# Designing a minibinder for 2-C-methyl-D-erythritol 2,4-cyclodiphosphate synthase

The target is 2-C-methyl-D-erythritol 2,4-cyclodiphosphate synthase from Rhodopirellula baltica.

Target sequence: MMTQPQPLAFRIGLGYDSHRLGPDGPLRIGGLDVAGDFHAIGHSDADVLLHAVTDALMGAIAGPDIGRLFPDDADENRGRDSRDFVEEALRRVNEAGYEINNVDAVILAQKPKMAPHIDSMRAAVAEMLQTTIEQVGLKAKTGEGVDAVGRSEAIAARAVVMLSRR

Starting binder sequence: QLKLDLDPPIENDEDFVKFAQEVIRFFNENGLPEEYNKELFEIARRWLTADEEERKRLAKELKELARRMQEEAERRRQ

The two are predicted to dock like this:
Amino acid sequence: MMTQPQPLAFRIGLGYDSHRLGPDGPLRIGGLDVAGDFHAIGHSDADVLLHAVTDALMGAIAGPDIGRLFPDDADENRGRDSRDFVEEALRRVNEAGYEINNVDAVILAQKPKMAPHIDSMRAAVAEMLQTTIEQVGLKAKTGEGVDAVGRSEAIAARAVVMLSRR
Amino acid sequence: QLKLDLDPPIENDEDFVKFAQEVIRFFNENGLPEEYNKELFEIARRWLTADEEERKRLAKELKELARRMQEEAERRRQ
């Protein structure tokens, strides 16, 4: 039996995504094309940050995860701009009676260096979520050179969102 | 009025979300000050990058937040 979301004053969700890295940039991340030696492999544009944010939004309203909303094997998702996934998730959040309170996220990537791009990605995510940059935190961490992220074999992201009832 | 159950372990993302949702429900049902919700989100922000040892500390912090909320709810009934 499936339990429907309750109209609580607040809701919280966590999201995660990862992709293998292939050769040659640019890397699509946070709605930006970032120059570097790698691209993320996926059926869509493989933007791990936007996917993690989408997953967190859907989790906060107890909705379907990103893989069910946007199946990898669906032709309409080939090359698709991950902005579309964020916007669909936000639409569902608003339909459930909620709005964005806070978002925080971390990018897990050895390369390229994310620091020069953090504020631009925050601005892009805030624009997609129809909120302000002050409500969107973003940081990056490396894999310390030791795991799939650290060896530049994968890129990942995690996100948390807090929703308020409108 | 409901009490928060502090016994369940908080070891992974799923545990964290379930417990945080219970904290939020308790907040709503008892009309508690907004600062409790802000504290919850700050714990969640640190959870995103926490290793296993920090997760143990954050789980304790979340349970202490819940305990303080229960105490506040009782004070407000007086």

All structures and binding outcomes here are computed predictions, and none comes from a laboratory measurement.

## 1. Aspartate 13 to asparagine

Problem: What happens on changing aspartate 13 to asparagine, in the binder's first helix?

Solution: Predicted binding is reduced, so the starting design remains the incumbent, the best so far. Asp13 rests against the target's Leu14 and forms a salt bridge with its Arg158, whereas neutral Asn13 only grazes that arginine. Losing the charge pair probably outweighs new contacts elsewhere, including a hydrogen bond from binder Asn28 to the backbone of target Phe10.

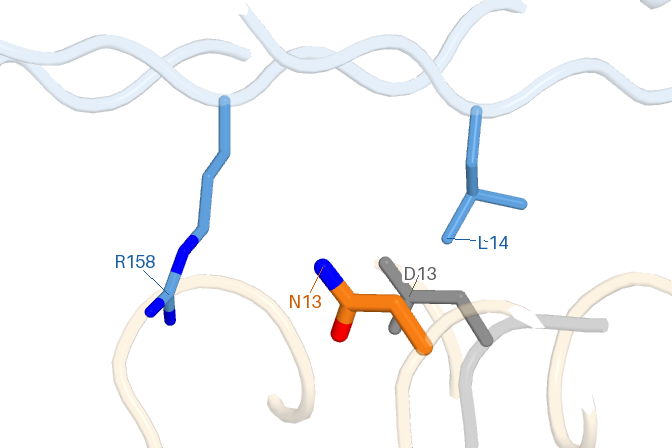
Aspartate 13 (gray) to asparagine (orange), with target Leu14 and Arg158 in blue. The close-ups each come from a single predicted structure, whose polar contacts are dashed; a bond that most other predictions lack is treated as absent in the text.

## 2. Leucine 48 to tyrosine

Problem: In the binder's second helix, what comes of changing leucine 48 to tyrosine?

Solution: This mutant is far less likely to bind, by the model. Leu48 lies across two target strands, touching Asp104, Ala105, Arg158, Ala159 and Val160, and its backbone hydrogen-bonds to Arg158. With tyrosine, the binder cannot be placed reliably, perhaps because the ring is too large for this spot.

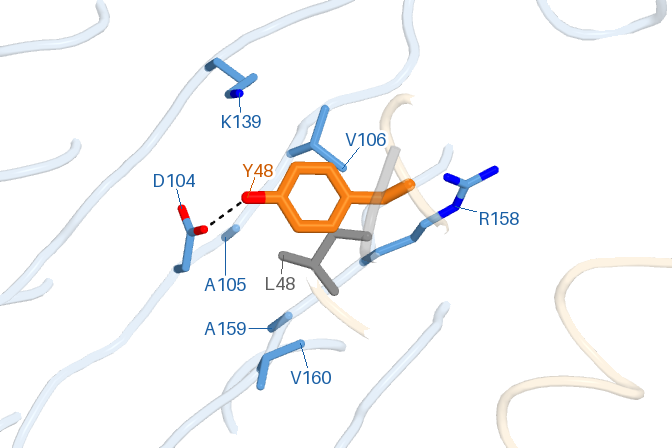
Leucine 48 to tyrosine, with target residues including Asp104, Arg158 and Val160.

## 3. Leucine 48 to glutamine

Problem: How does the binder respond to changing leucine 48 to glutamine?

Solution: Predicted affinity decreases sharply, and no dependable bound arrangement emerges. Glutamine is flexible and close to leucine in size, so bulk cannot be the whole explanation. Its polar amide is probably a poor substitute for hydrocarbon against target Ala159 and Val160.

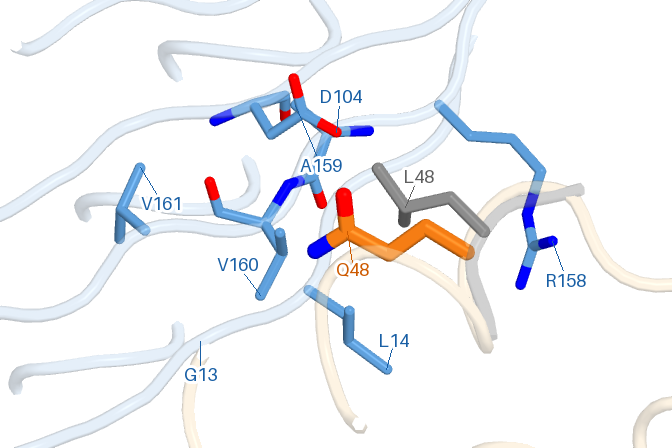
Leucine 48 to glutamine, overlaid on the earlier design's pose, with target Asp104, Ala159 and Val160.

## 4. Leucine 48 to tryptophan

Problem: What about changing the binder's leucine 48 to tryptophan?

Solution: The mutant is predicted to bind far worse. Leucine's fit across the target strands gives way to an uncertain placement of the whole binder. Tryptophan is largely nonpolar, which suggests that this site selects for size and shape as well as hydrophobicity.

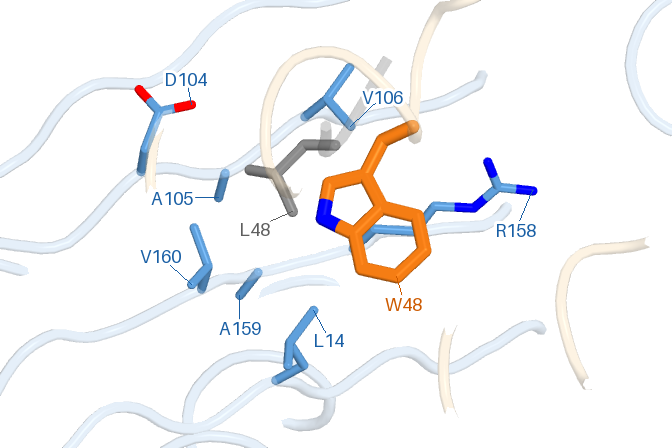
Leucine 48 to tryptophan, shown with target Leu14, Val106, Arg158 and Val160.

## 5. Leucine 48 to aspartate

Problem: What is the effect of changing the binder's leucine 48 to aspartate?

Solution: Predicted binding is greatly reduced, leaving no trustworthy complex to inspect. Although aspartate could in principle pair with target Arg158, it would give up leucine's nonpolar contacts and bring a negative charge near target Asp104. Either cost could contribute.

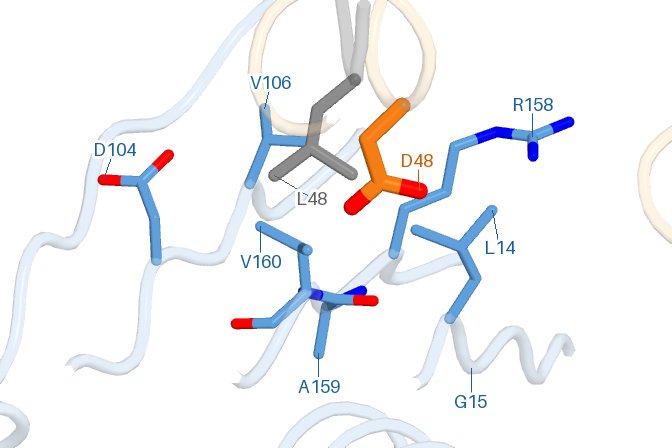
Leucine 48 to aspartate, with target Asp104, Arg158 and Val160 among the residues drawn.

## 6. Aspartate 13 to tyrosine

Problem: Back in the binder's first helix, how does changing aspartate 13 to tyrosine turn out?

Solution: Predicted affinity decreases. The ring leans on target Tyr16 and Arg158 but cannot reproduce aspartate's salt bridge. The binder also shifts: its Leu40 and Phe41 reach target Ile12, while its Val17, Ala20 and Ile24 lose contact with target Leu14, Ile12 and Phe10, respectively. The new packing apparently does not repay these losses.

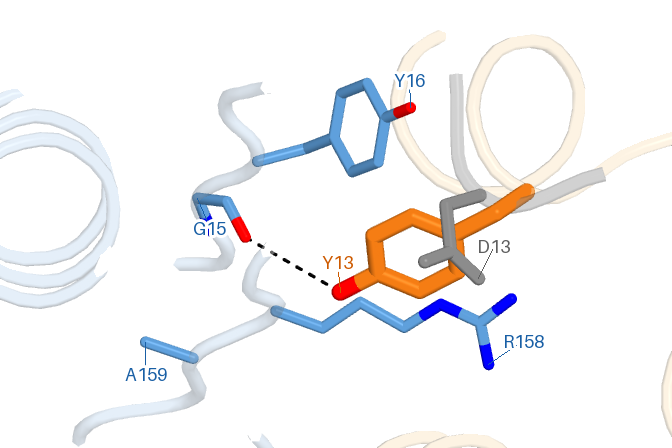
Aspartate 13 to tyrosine, with the old binder overlaid on the new pose beside target Tyr16 and Arg158.

## 7. Asparagine 28 to glutamate

Problem: What follows from changing asparagine 28 to glutamate, farther along the binder's first helix?

Solution: Predicted binding is greatly improved, and this mutant becomes the incumbent. Asn28 only brushes the target's loop residues Leu8 and Ala9. Glu28 settles against both and hydrogen-bonds to the backbone of target Ala9 and Phe10, while binder Glu34 gains contact with Phe10. The longer side chain plausibly brings its carboxylate, a good hydrogen-bond acceptor, within reach of exposed backbone NH groups.

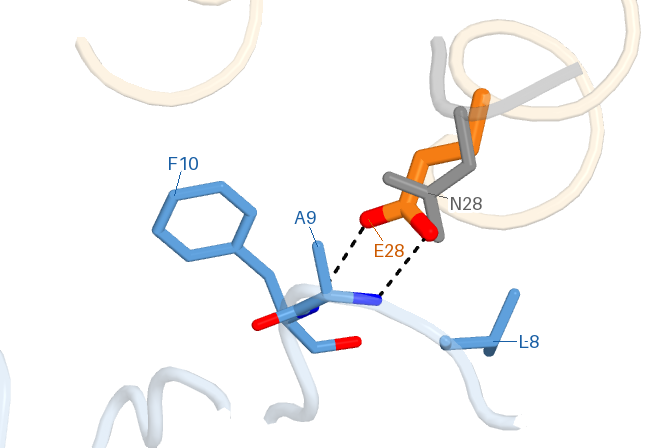
Asparagine 28 to glutamate, with target Leu8, Ala9 and Phe10.

## 8. Threonine 49 to tryptophan

Problem: With Glu28 carried forward, what does changing threonine 49 to tryptophan do in the binder's second helix?

Solution: By the model, the mutant is much less likely to bind. Like threonine, tryptophan touches target Val106, Lys139 and Lys141, and it even adds a backbone hydrogen bond to Lys141. These contacts do not explain the decline.

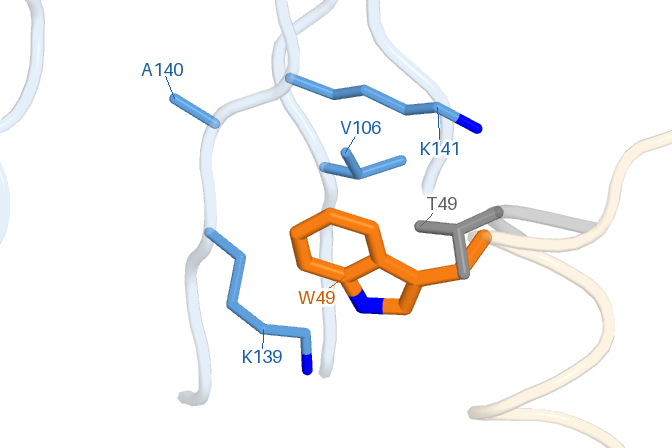
Threonine 49 to tryptophan, beside target Val106, Lys139 and Lys141.

## 9. Phenylalanine 41 to glycine

Problem: How does the binder fare on changing phenylalanine 41 to glycine in its second helix?

Solution: It is predicted to bind far worse. Phe41 covers target Asn102, Val103, Asp104, Val160, Val161 and Met162, whereas glycine keeps no lasting contact. Binder Ala20, Ile24 and Glu28 also lose some packing. Uncovering this largely nonpolar patch is the likely cost, and glycine may loosen the helix too.

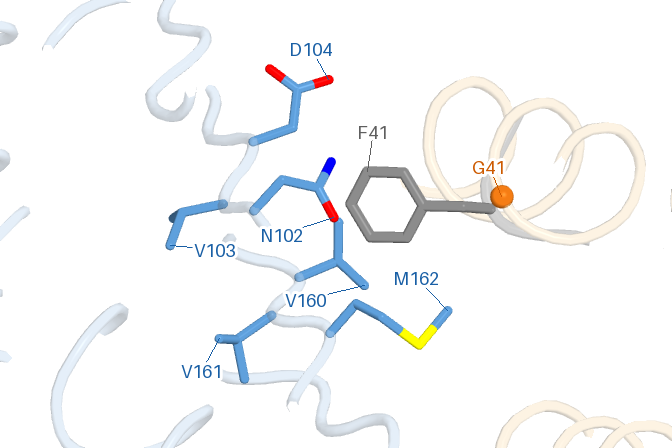
Phenylalanine 41 to glycine, with target Asn102 through Asp104 and Val160 through Met162.

## 10. Leucine 48 to tryptophan alongside Glu28

Problem: Now that the binder carries Glu28, what results from changing leucine 48 to tryptophan?

Solution: Predicted affinity again decreases steeply. The incumbent's Leu48 holds the same strand contacts as before, and with tryptophan the binder has no credible position on the target. The hydrogen bonds from Glu28 seem unable to offset a poor fit here.

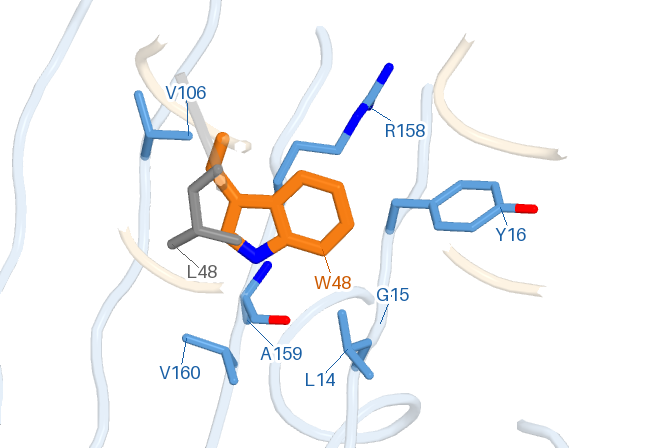
Leucine 48 to tryptophan, with target Leu14, Tyr16, Arg158 and Val160.

## 11. Phenylalanine 41 to methionine

Problem: What if the binder's replacement is phenylalanine 41 to methionine?

Solution: Predicted binding is reduced. Methionine still reaches target Asn102, Val160 and Met162 but lets go of Val103, Asp104 and Val161. Together with the larger drop for glycine, this suggests that coverage matters: a slim nonpolar chain does only part of the work of a broad ring.

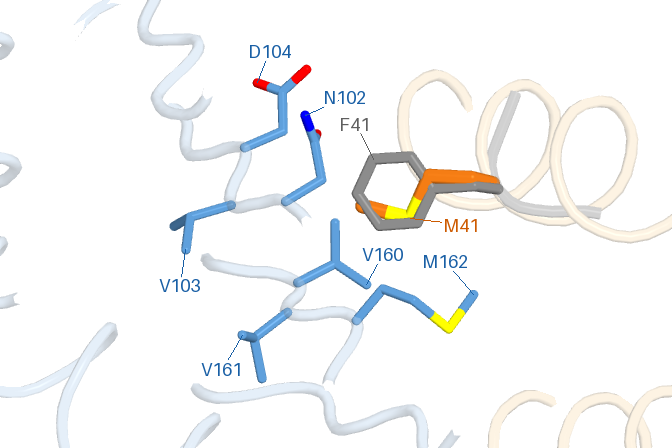
Phenylalanine 41 to methionine, with target residues including Asn102, Val160 and Met162.

## 12. Aspartate 13 to tryptophan

Problem: Where does changing the binder's aspartate 13 to tryptophan lead?

Solution: The mutant is predicted to bind much worse. Trp13 touches target Leu14, Tyr16 and Arg158, but the salt bridge disappears. The binder moves, and its Gln21 loses a hydrogen bond to the backbone of target Ile12. Asparagine, tyrosine and tryptophan all remove the negative charge, making that their likeliest shared drawback.

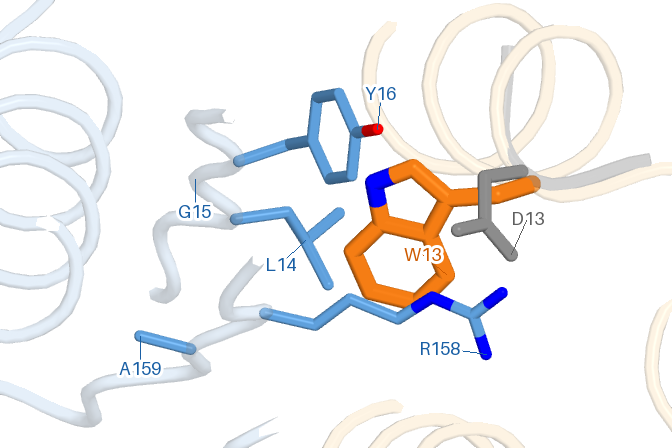
Aspartate 13 to tryptophan, with the old binder superimposed on the new pose near target Leu14, Tyr16 and Arg158.

## 13. Arginine 25 to methionine

Problem: In the binder's first helix, what is the result of changing arginine 25 to methionine?

Solution: The model makes this mutant less likely to bind. Both side chains lie against target Leu8, so the local contacts offer no explanation. Binder Glu34 does part from target Phe10, which may point to an indirect effect.

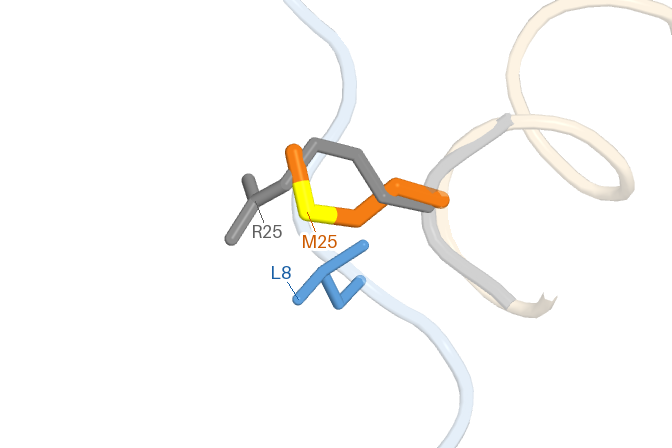
Arginine 25 to methionine, next to target Leu8.

## 14. Arginine 45 to leucine

Problem: What happens on changing arginine 45 to leucine, in the binder's second helix?

Solution: Predicted affinity increases, and Leu45 joins Glu28 in a new incumbent. Arg45 forms a salt bridge with target Asp104, whereas leucine merely skims Asp104 and Val160. The binder repositions, bringing its Asp13 and Glu14 against target Tyr16 and its Val17 against target Gly15. Some contacts vanish, including binder Gln21's hydrogen bond to target Ile12. Since leucine itself touches so little, the benefit may come from the new seating.

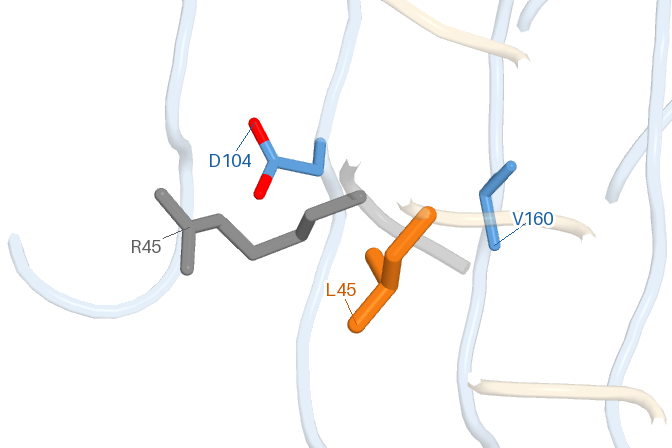
Arginine 45 to leucine, with target Asp104 and Val160.

## 15. Asparagine 37 to leucine

Problem: With Glu28 and Leu45 in place, what comes of changing asparagine 37 to leucine in the binder's second helix?

Solution: Predicted binding is essentially unchanged, and the incumbent stays. Asn37 hydrogen-bonds to the backbone of target Phe10, while leucine instead nestles against target Phe10 and Ile12. Binder Asp13 also gains packing against target Arg158. The added contact appears roughly to balance the lost hydrogen bond.

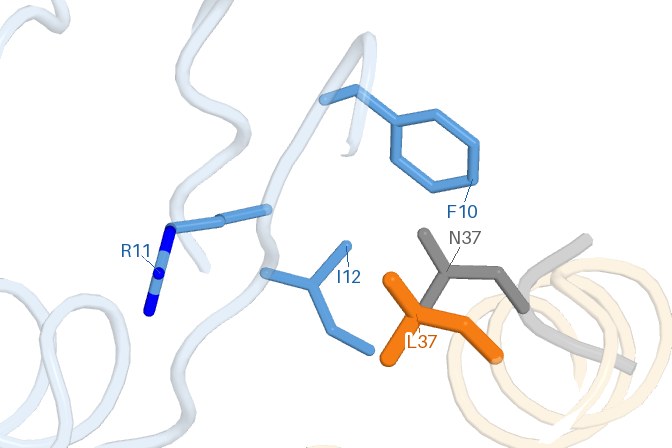
Asparagine 37 to leucine, with target Phe10, Arg11 and Ile12.

## What this target wants from a binder

The best design combines asparagine 28 to glutamate with arginine 45 to leucine. It is predicted to bind far better than the start, and its interface is modelled with confidence.

Final binder sequence: QLKLDLDPPIENDEDFVKFAQEVIRFFEENGLPEEYNKELFEIALRWLTADEEERKRLAKELKELARRMQEEAERRRQ

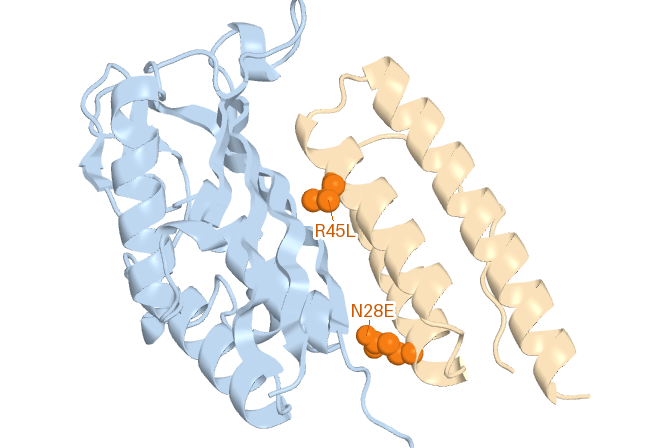
The whole final complex, with the target pale blue, the binder pale orange, and the changed side chains Glu28 and Leu45 as orange spheres.

The predictions favor a well-fitted nonpolar core over the target's strands. Binder position 41 does best with phenylalanine, which in the final complex covers target Ile12, Val160 and Met162. Position 48 favors leucine, lying across target Asp104, Val106 and Arg158 through Val160. Binder Phe16, Val17, Ile24 and Trp47 extend this surface, though no replacement tests them.

Around that core, the predictions favor two acidic binder residues. Asp13 pairs with target Arg158. Glu28 first hydrogen-bonds to the target backbone, and in the final complex it touches target Leu8 and forms a salt bridge with Arg11. Not every salt bridge needs keeping, since leucine is preferred to arginine at binder position 45. Position 37 accepts either asparagine or leucine.

In the binder, the predictions argue against trading Leu48 for a bulky aromatic, polar or acidic residue, shrinking Phe41, or removing the charge of Asp13. They also disfavor tryptophan at position 49 and methionine at position 25, even though both preserve the local contacts.